Interviewer: If you look at this target's surface, which residue catches your eye first?

Designer: A tryptophan, directly after an arginine. It offers a broad aromatic face in a neighbourhood rich in positive charge, so a binder there has to deal with both.

Interviewer: The target is a bacterial PilZ domain protein, and the binder is a nanobody. Here are the two starting chains.

Target, PilZ domain protein: MVEKRKTGRSKKRLSLRFGTDTPSRLAFTEDVSPRGLFIKTTNLCPPGTLIQIELELPDSEPVFLEGMVRWSKKVPPQVIHLVRKSGMGIKITQFIAGEERYRRFIDELRRTP
Starting nanobody: DVQLVESGGGLVQPGGSLRLSCAASGDTFSNYDMGWYRQAPGKQRELVATIFHEGSTYYADSVKGRFTISRDNAKNTVYLQMNSLRPEDTAVYYCNAEPAFSRIFEIEYWGQGTLVTVSS

Predicted structure:
């Protein structure tokens, strides 16, 4: 029997910095999950790019992680009912620091209606 | 929905090789990013390798140069070729599928896992 899980996606705006070498560019998340982020930004990286992220959590030390850009595009206006904002879907590939803090934060978001 | 079945685990000596397979059924396979995770006793599940829907790959530093992930969309199967195996590679290996074109990661699928033991 295979295991199916909802990812626990949560709509949450968190401040962050990102970059290919050092996390220098400011942006915000729109959605967070245990293994991914959606970053709102006009500073798009192409899919397959590894980026370094310093993510701010409320009332705790930041999380440092590496992610790979899965997709980055401005959604065309023709699909306005699906259009959100320019940004990048990120798969978290590695935690540099703060993995436990991130996991606890995500778990709390999923339990809080 | 997607169902995942891993196979290919077993007992192997250090320096040996093993090939894991993960067969996917249900939805369109090519619309998913596929990955392998592993979990050793007493440790958290960790990402080993990912092959994205567009074909790019990621490998954890601990397996780079030794492991190769690949996919065969016609057979709805993802593979993990593991070479130069070490005792620290001992773990249960899980196949994972995530929808590639979701704006966010809303749903993910996991297989049941297949045990790999590297021991003399």
């Amino acid at each position: 029997m295979v295991e199916k899980r909802k990812t626990g996606r949560s709509k949450k705006r968190l401040s962050l910095r990102f970059g290919t070498d050092t996390p220098s560019r400011l942006a915000f998340t729109e959605d967070v999950s245990p293994r991914g982020l959606f970053i709102k930004t006009t500073n798009l990286c192409p899919p397959g790019t590894l980026i370094q992220i310093e993510l701010e959590l409320p009332d705790s030390e930041p999380v440092f992680l590496e992610g790979m850009v899965r997709w980055s595009k401005k959604v065309p206006p023709q699909v306005i009912h699906l259009v959100r904002k320019s940004g990048m879907g990120i798969k978290i590939t590695q935690f540099i620091a703060g993995e436990e803090r991130y996991r606890r934060f995500i778990d709390e978001l999923r339990r809080t209606p | 929905d997607v169902q995942l079945v891993e196979s290919g685990g077993g007992l192997v000596q250090p320096g040996g090789s093993l090939r894991l397979s993960c067969a996917a059924s249900g939805d369109t396979f090519s619309n998913y990013d596929m990955g392998w995770y592993r979990q050793a006793p007493g440790k958290q599940r960790e990402l080993v390798a990912t092959i994205f829907h567009e074909g790019s790959t990621y490998y954890a530093d601990s397996v780079k140069g030794r492991f190769t992930i690949s996919r065969d969309n016609a057979k709805n199967t993802v593979y993990l070729q593991m070479n130069s195996l070490r005792p620290e590679d001992t773990a249960v290996y899980y196949c994972n599928a995530e929808p590639a074109f979701s704006r966010i990661f809303e749903i993910e699928y996991w297989g049941q896992g297949t045990l790999v033991t590297v021991s003399s």

Designer: That tryptophan is the target's Trp71, next to Arg70. Numbers simply count along each chain as shown, not by an antibody scheme. And a caution: the structures and binding effects we discuss are computed, plausible perhaps, but never measured. The starting design doesn't even have a trustworthy modelled position on the target.

Interviewer: Start with two tyrosines, Tyr58 in CDR2 and Tyr109 in CDR3. Would you keep the Y58F, Y109P double mutant or drop it?

Designer: Drop it; predicted binding suffers. Neither the starting design nor this mutant settles into a dependable pose, so there are no contacts to explain the loss. Phe58 loses a hydroxyl and Pro109 loses an aromatic ring, but the pair can't be untangled. The starting design remains the parent.

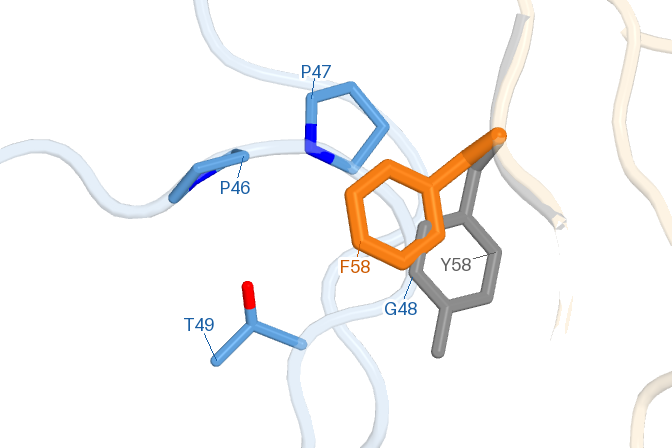
Close-up of Y58F, the old binder laid onto the new pose, with the old side chain gray, the new one orange, and the target's Pro46, Pro47, Gly48 and Thr49 blue. The close-ups each come from a single predicted structure, whose polar contacts are dashed; a bond that most other predictions lack is treated as absent in the text.

Interviewer: Same CDR2 position, different partner in CDR3. What's the binding outcome of Y58W with F105S?

Designer: An improvement, by the prediction, and this mutant becomes the parent. Now there is a pose to read. Trp58 lies against the target's Leu50 and Thr93 and hydrogen-bonds to Glu66. Ser105 bonds to Thr7 through its backbone and to Arg70 through its side chain. A large aromatic with some polarity plausibly suits that mix of leucine and glutamate, but the two swaps share the credit.

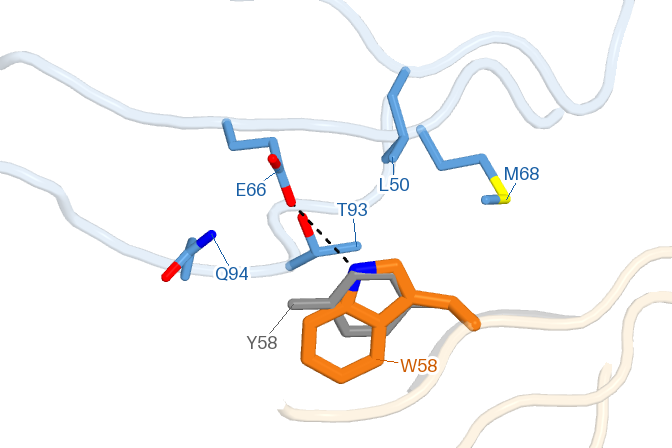
Close-up of Y58W with the target's Leu50, Glu66, Met68, Thr93 and Gln94.

Interviewer: Further along CDR3, Ile107 becomes glutamine. Does I107Q cost us anything in binding to the target?

Designer: No cost; binding is predicted to hold, so the parent stays. Ile107 rests on the target's Lys4 and Lys6, while Gln107 keeps only the Lys4 contact. Perhaps little depends on a greasy side chain here, since both neighbours are charged lysines.

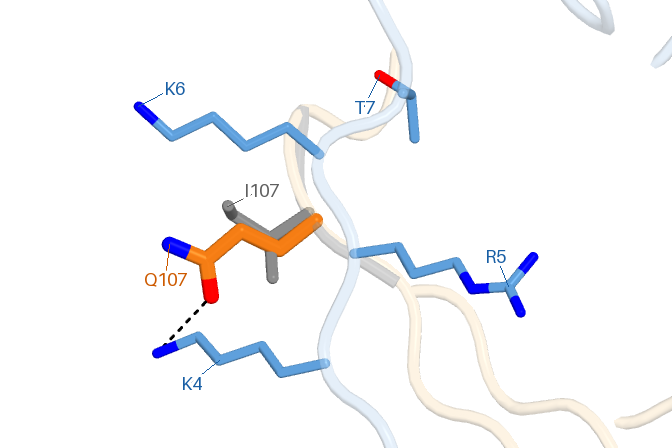
Close-up of I107Q with the target's Lys4, Arg5, Lys6 and Thr7.

Interviewer: Next door is Glu108, also in CDR3. Would you keep the E108S mutant or drop it?

Designer: Drop it; the model expects a large loss. In the parent, Glu108 forms a salt bridge with the target's Arg35, pairs backbone to backbone with Arg5, and touches Arg5 and Thr7. With serine, the model no longer places the binder reliably. Serine has no charge to offer Arg35, which probably matters.

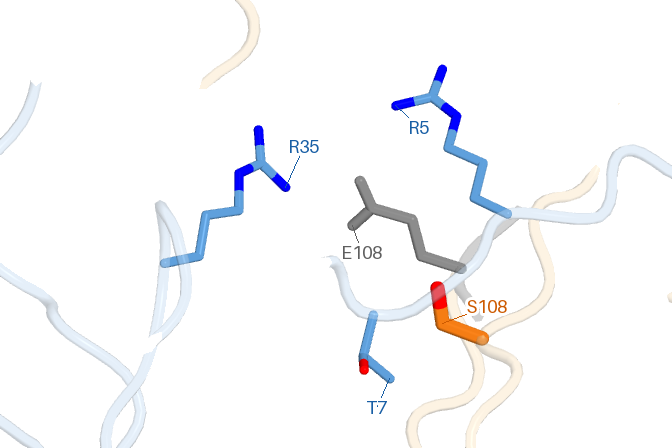
Close-up of E108S with the target's Arg5, Thr7 and Arg35.

Interviewer: There's another acid at the start of CDR3, Glu98. What's the binding outcome of E98Y?

Designer: A reduction, and a large one, in the prediction. Glu98 makes a salt bridge with the target's Lys91; the tyrosine mutant has no pose worth trusting. The likely reason is charge: a neutral ring can't replace an acid opposite a lysine. The parent is unchanged.

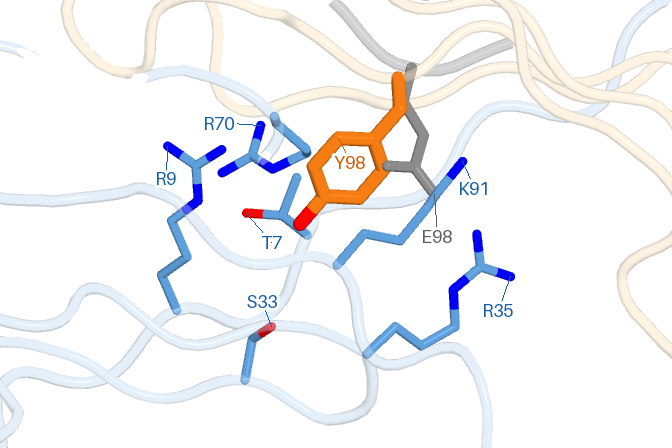
Close-up of E98Y with the target's Thr7, Arg9, Ser33, Arg35, Arg70 and Lys91.

Interviewer: A third CDR3 acid, then: Glu106. Does E106Q cost us anything in binding to the target?

Designer: No cost; computed binding holds steady, and the parent stays. Glu106 has a salt bridge with the target's Arg9, which glutamine gives up. But Gln106 still lies against Arg9, and the backbone hydrogen bonds with Thr7 survive. That suggests the backbone contacts matter more here than the charge.

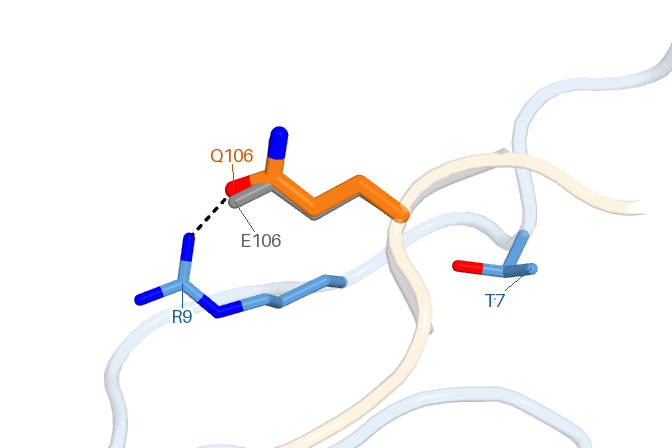
Close-up of E106Q with the target's Thr7 and Arg9.

Interviewer: Now a pair in CDR3: Glu98 shortened to aspartate, and Ile104 changed to proline. Would you keep the E98D, I104P mutant or drop it?

Designer: Drop it; binding is predicted to suffer. The parent's Glu98 reaches Lys91, and its Ile104 covers the target's Arg9, Asp31, Gly36 and Leu37. The mutant has no reliable pose, so neither set can be traced. Aspartate keeps the charge but has a shorter reach, which may hurt; proline could equally be at fault.

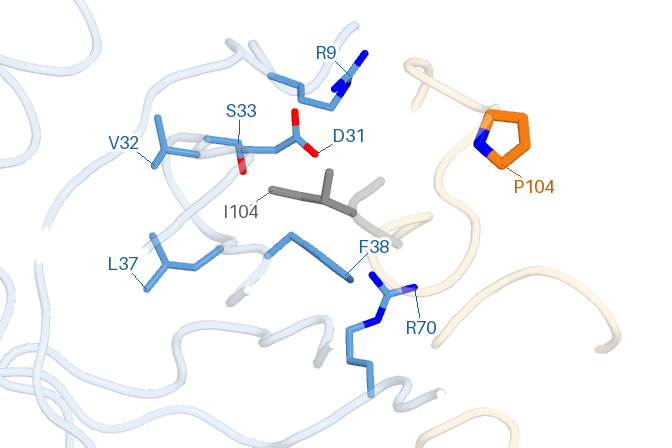
Close-up of I104P, the variant laid onto the earlier design's pose, with the target's Arg9, Asp31, Val32, Ser33, Leu37, Phe38 and Arg70.

Interviewer: Thr50 sits in CDR2 and Tyr109 in CDR3. What's the binding outcome of T50F with Y109R?

Designer: A reduction, predicted to be large. Thr50 touches the target's Lys91 and Tyr109 touches Lys4, but the mutant loses any dependable placement. Arg109 would bring positive charge towards a lysine, a plausible part of the problem. The bulkier Phe50 may contribute too, and nothing separates them. We keep the parent.

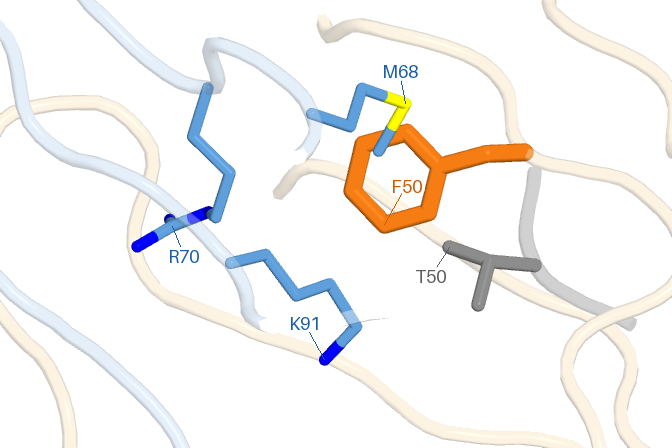
Close-up of T50F with the target's Met68, Arg70 and Lys91.

Interviewer: Back to Trp58, this time paired with Pro99 in CDR3. Does W58N with P99E cost us anything in binding to the target?

Designer: Yes, a great deal of binding is lost in the prediction. Trp58 gives up its place on Leu50 and Thr93 and its hydrogen bond to Glu66, while Pro99 has a backbone hydrogen bond to Arg70. None of this can be located with confidence in the mutant. Asparagine is far smaller and has no aromatic surface, a likely handicap, though P99E shares the blame. The parent stands.

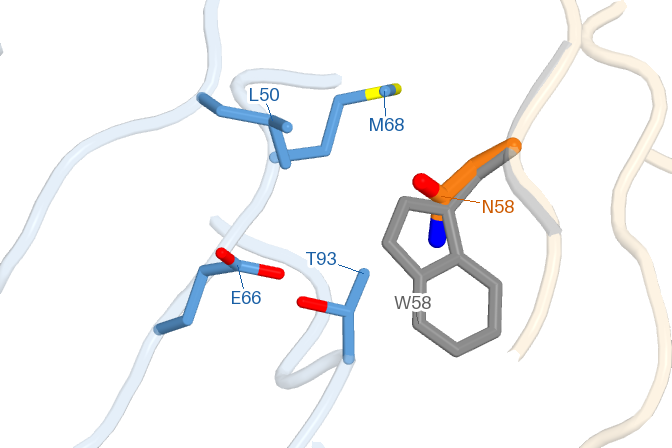
Close-up of W58N, the variant laid onto the earlier design's pose, with the target's Leu50, Glu66, Met68 and Thr93.

Interviewer: The binder's own Arg103 is in the middle of CDR3. Would you keep the R103W mutant or drop it?

Designer: Either way; predicted binding doesn't shift, so the parent stays. The arginine has a salt bridge with the target's Glu30 and lies on Phe38 and Trp71. Tryptophan loses the salt bridge but keeps both aromatic neighbours and adds Lys73. Elsewhere, the binder's Gln44 loses a hydrogen bond to the target's Arg103. Aromatic contact probably offsets the lost charge.

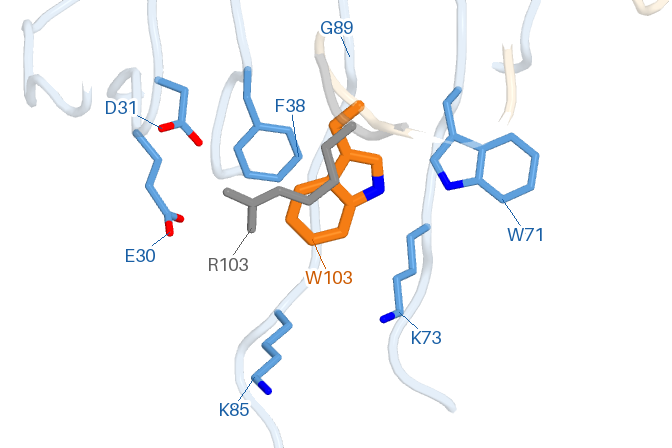
Close-up of R103W with the target's Glu30, Asp31, Phe38, Trp71, Lys73, Lys85 and Gly89.

Interviewer: Two more CDR3 positions, Ala100 and Glu108 again. What's the binding outcome of A100G with E108I?

Designer: A reduction, in the prediction. Ala100 only grazes the target's Arg70, whereas Glu108 has the Arg35 salt bridge and the Arg5 backbone pairing. The mutant can't be placed with confidence. Isoleucine is uncharged, like the serine that fails there alone, so losing the acid is a reasonable suspect, but A100G isn't cleared. No change of parent.

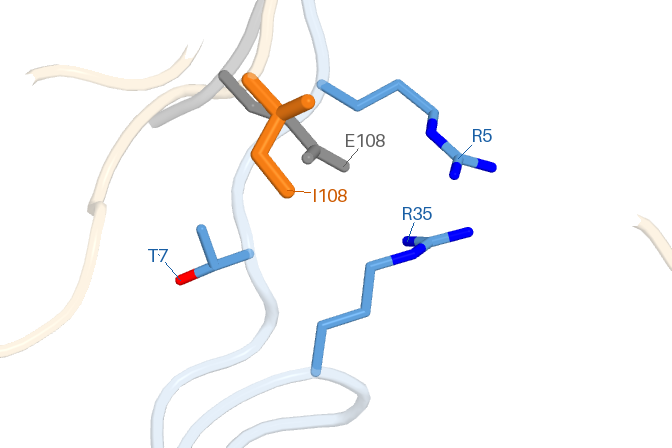
Close-up of E108I with the target's Arg5, Thr7 and Arg35.

Interviewer: Proline at 104 returns, now with asparagine replacing Phe101, also in CDR3. Does F101N with I104P cost us anything in binding to the target?

Designer: No, it gains binding in the prediction, and it becomes the new parent. Phe101 only skims Trp71, while Asn101 lies properly against it. Pro104 gives up Arg9 but keeps Asp31, Gly36 and Leu37, adds Phe38, and gains a backbone hydrogen bond to Thr7. Nearby, Gln44 now touches the target's Arg103, Leu47 touches Thr93, and Glu98 touches Arg70. A compact, apolar proline seems to suit Leu37 and Phe38, but the swaps arrive together, so neither earns sole credit.

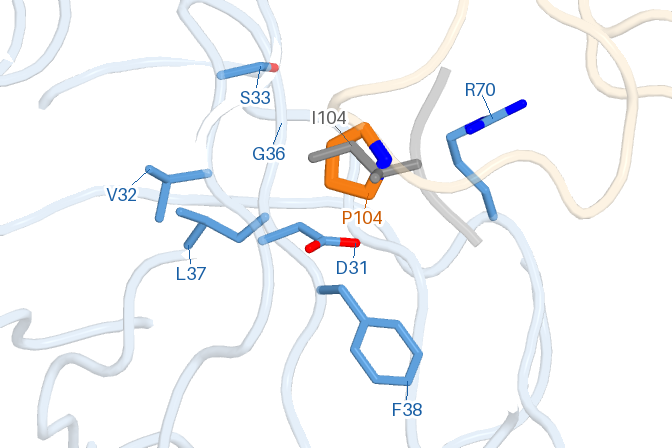
Close-up of I104P with the target's Asp31, Val32, Ser33, Gly36, Leu37, Phe38 and Arg70.

Interviewer: Over to CDR2, where Phe52 and His53 both become tyrosine. Would you keep the F52Y, H53Y mutant or drop it?

Designer: Drop it; binding is predicted to suffer badly. Phe52 lies on the target's Met68, Arg70 and Lys91, and His53 just reaches Arg70. The double mutant has no credible pose. Tyr52 adds a hydroxyl beside Met68, which may be unwelcome, but this pair alone can't say which swap does the harm.

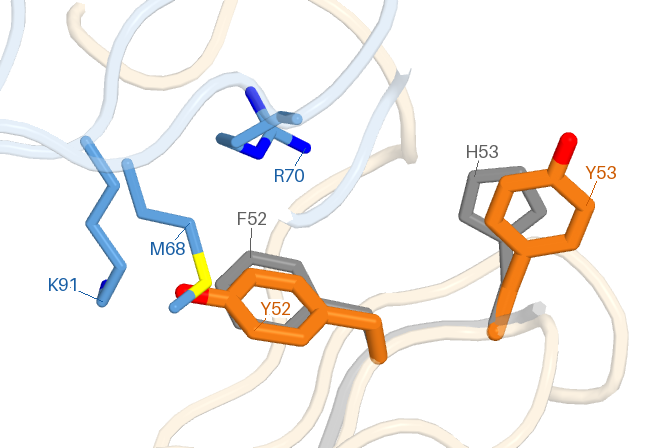
Close-up of F52Y and H53Y, the variant laid onto the earlier design's pose, with the target's Met68, Arg70 and Lys91.

Interviewer: Then separate them. What's the binding outcome of F52Y by itself?

Designer: A reduction, again a large one, in the prediction. Leaving His53 alone doesn't rescue the mutant, so F52Y is enough to cause the damage. The contacts with Met68, Arg70 and Lys91 can't be recovered from an unreliable pose. The only chemical difference is the hydroxyl, so added polarity is the natural suspect. Phe52 remains in the parent.

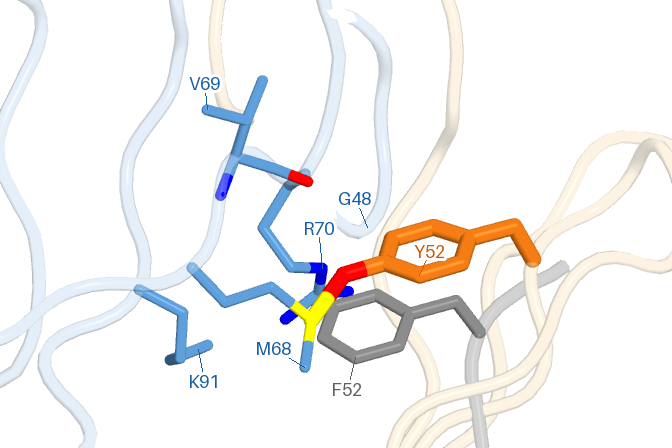
Close-up of F52Y with the target's Gly48, Met68, Val69, Arg70 and Lys91.

Interviewer: Glu108 once more, but keeping the acid. Does E108D cost us anything in binding to the target?

Designer: Yes, binding is lost in the prediction. This time the pose survives, which is instructive. Asp108 keeps the salt bridge with Arg35 but loses the backbone pairing with Arg5 and the contact with Thr7. So charge alone doesn't seem sufficient; the longer glutamate appears to fit better. The parent is untouched.

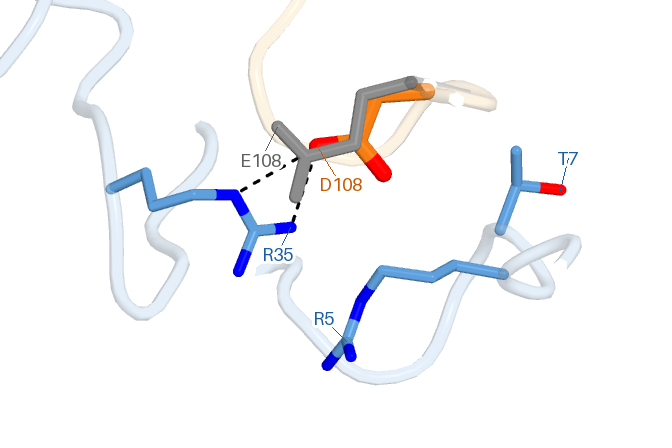
Close-up of E108D with the target's Arg5, Thr7 and Arg35.

Interviewer: In CDR3, Asn101 becomes valine and its neighbour Ser102 becomes phenylalanine. Would you keep the N101V, S102F mutant or drop it?

Designer: Drop it; a large loss is predicted. Ser102 hydrogen-bonds through its backbone to Arg70 and Trp71, and through its side chain to Arg70. Phe102 lies on Phe38 and Trp71 instead, and those bonds disappear. Val101 merely brushes Arg9, Arg70 and Trp71. Glu106 gains a salt bridge with Arg9, but the contacts from Gln44, Leu47 and Glu98 to Arg103, Thr93 and Arg70 go. More greasy surface apparently doesn't repay the lost polar contacts, though the two swaps can't be separated.

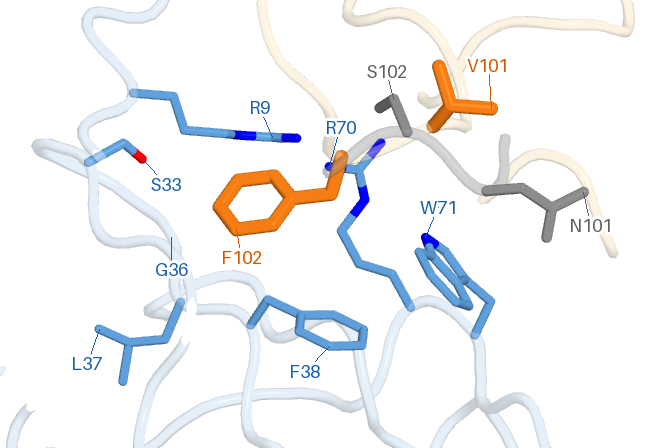
Close-up of S102F and N101V with the target's Arg9, Ser33, Gly36, Leu37, Phe38, Arg70 and Trp71.

Interviewer: And Phe52 in CDR2 to leucine: what's the binding outcome of F52L?

Designer: An improvement, and a large one, in the prediction; this mutant replaces the parent. Leu52 keeps Met68 and Arg70, trades Lys91 for Pro47, and Glu54 now touches Pro47 as well. A smaller, wholly apolar side chain plausibly suits Met68 and Pro47, which also fits the poor showing of tyrosine.

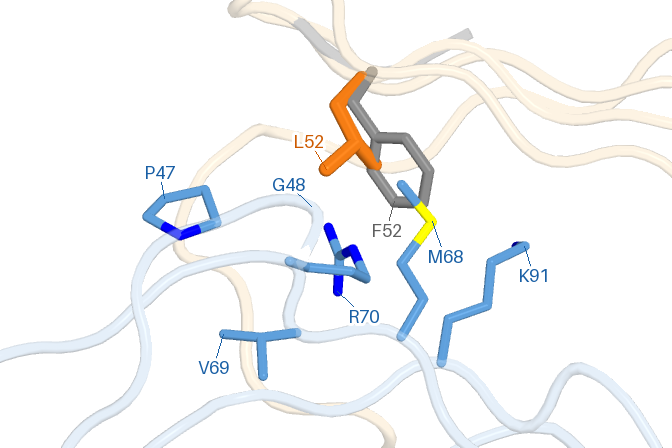
Close-up of F52L with the target's Pro47, Gly48, Met68, Val69, Arg70 and Lys91.

Interviewer: So where does that leave us?

Designer: The F52L mutant is the best overall, predicted to bind far better than the starting design and with a confident modelled interface. It carries F52L, Y58W, F101N, I104P and F105S.

Final nanobody: DVQLVESGGGLVQPGGSLRLSCAASGDTFSNYDMGWYRQAPGKQRELVATILHEGSTWYADSVKGRFTISRDNAKNTVYLQMNSLRPEDTAVYYCNAEPANSRPSEIEYWGQGTLVTVSS

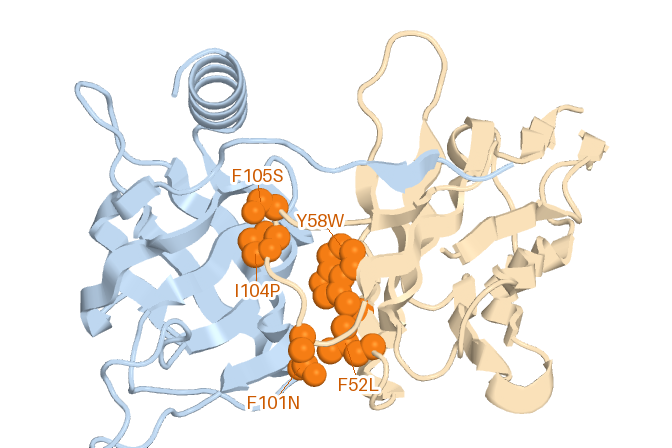
The whole final complex, target pale blue and binder pale orange, with the side chains that differ from the start as orange spheres.

Interviewer: What does this target want from a binder?

Designer: The predictions favor acids facing its positive patches. Glu98 serves Arg70 and Lys91, and Glu108 serves Arg35. Tyrosine at 98 and serine at 108 each fail alone, and even aspartate at 108 loses ground. In the final model, Asp1 and Asp33 add salt bridges with Lys4 and Arg70.

Interviewer: And away from the charges?

Designer: Position 52 wants an apolar side chain facing Met68 and Pro47: leucine beats phenylalanine, and tyrosine is one to avoid. Position 58 appears to favor tryptophan, over Leu50, Met68 and Thr93 with a hydrogen bond to Glu66, though it's only ever tested alongside other swaps. Around Trp71, the model favors small polar Asn101 and Ser102, with Pro104 against Leu37 and Phe38; those too are tested only in pairs.

Interviewer: Where is there freedom?

Designer: At 103, where arginine and tryptophan come out level, and at 106 and 107, where glutamine is tolerated. Otherwise, the predictions advise against removing the key acids, putting a hydroxyl on the ring at 52, or trading the polar contacts at 101 and 102 for grease.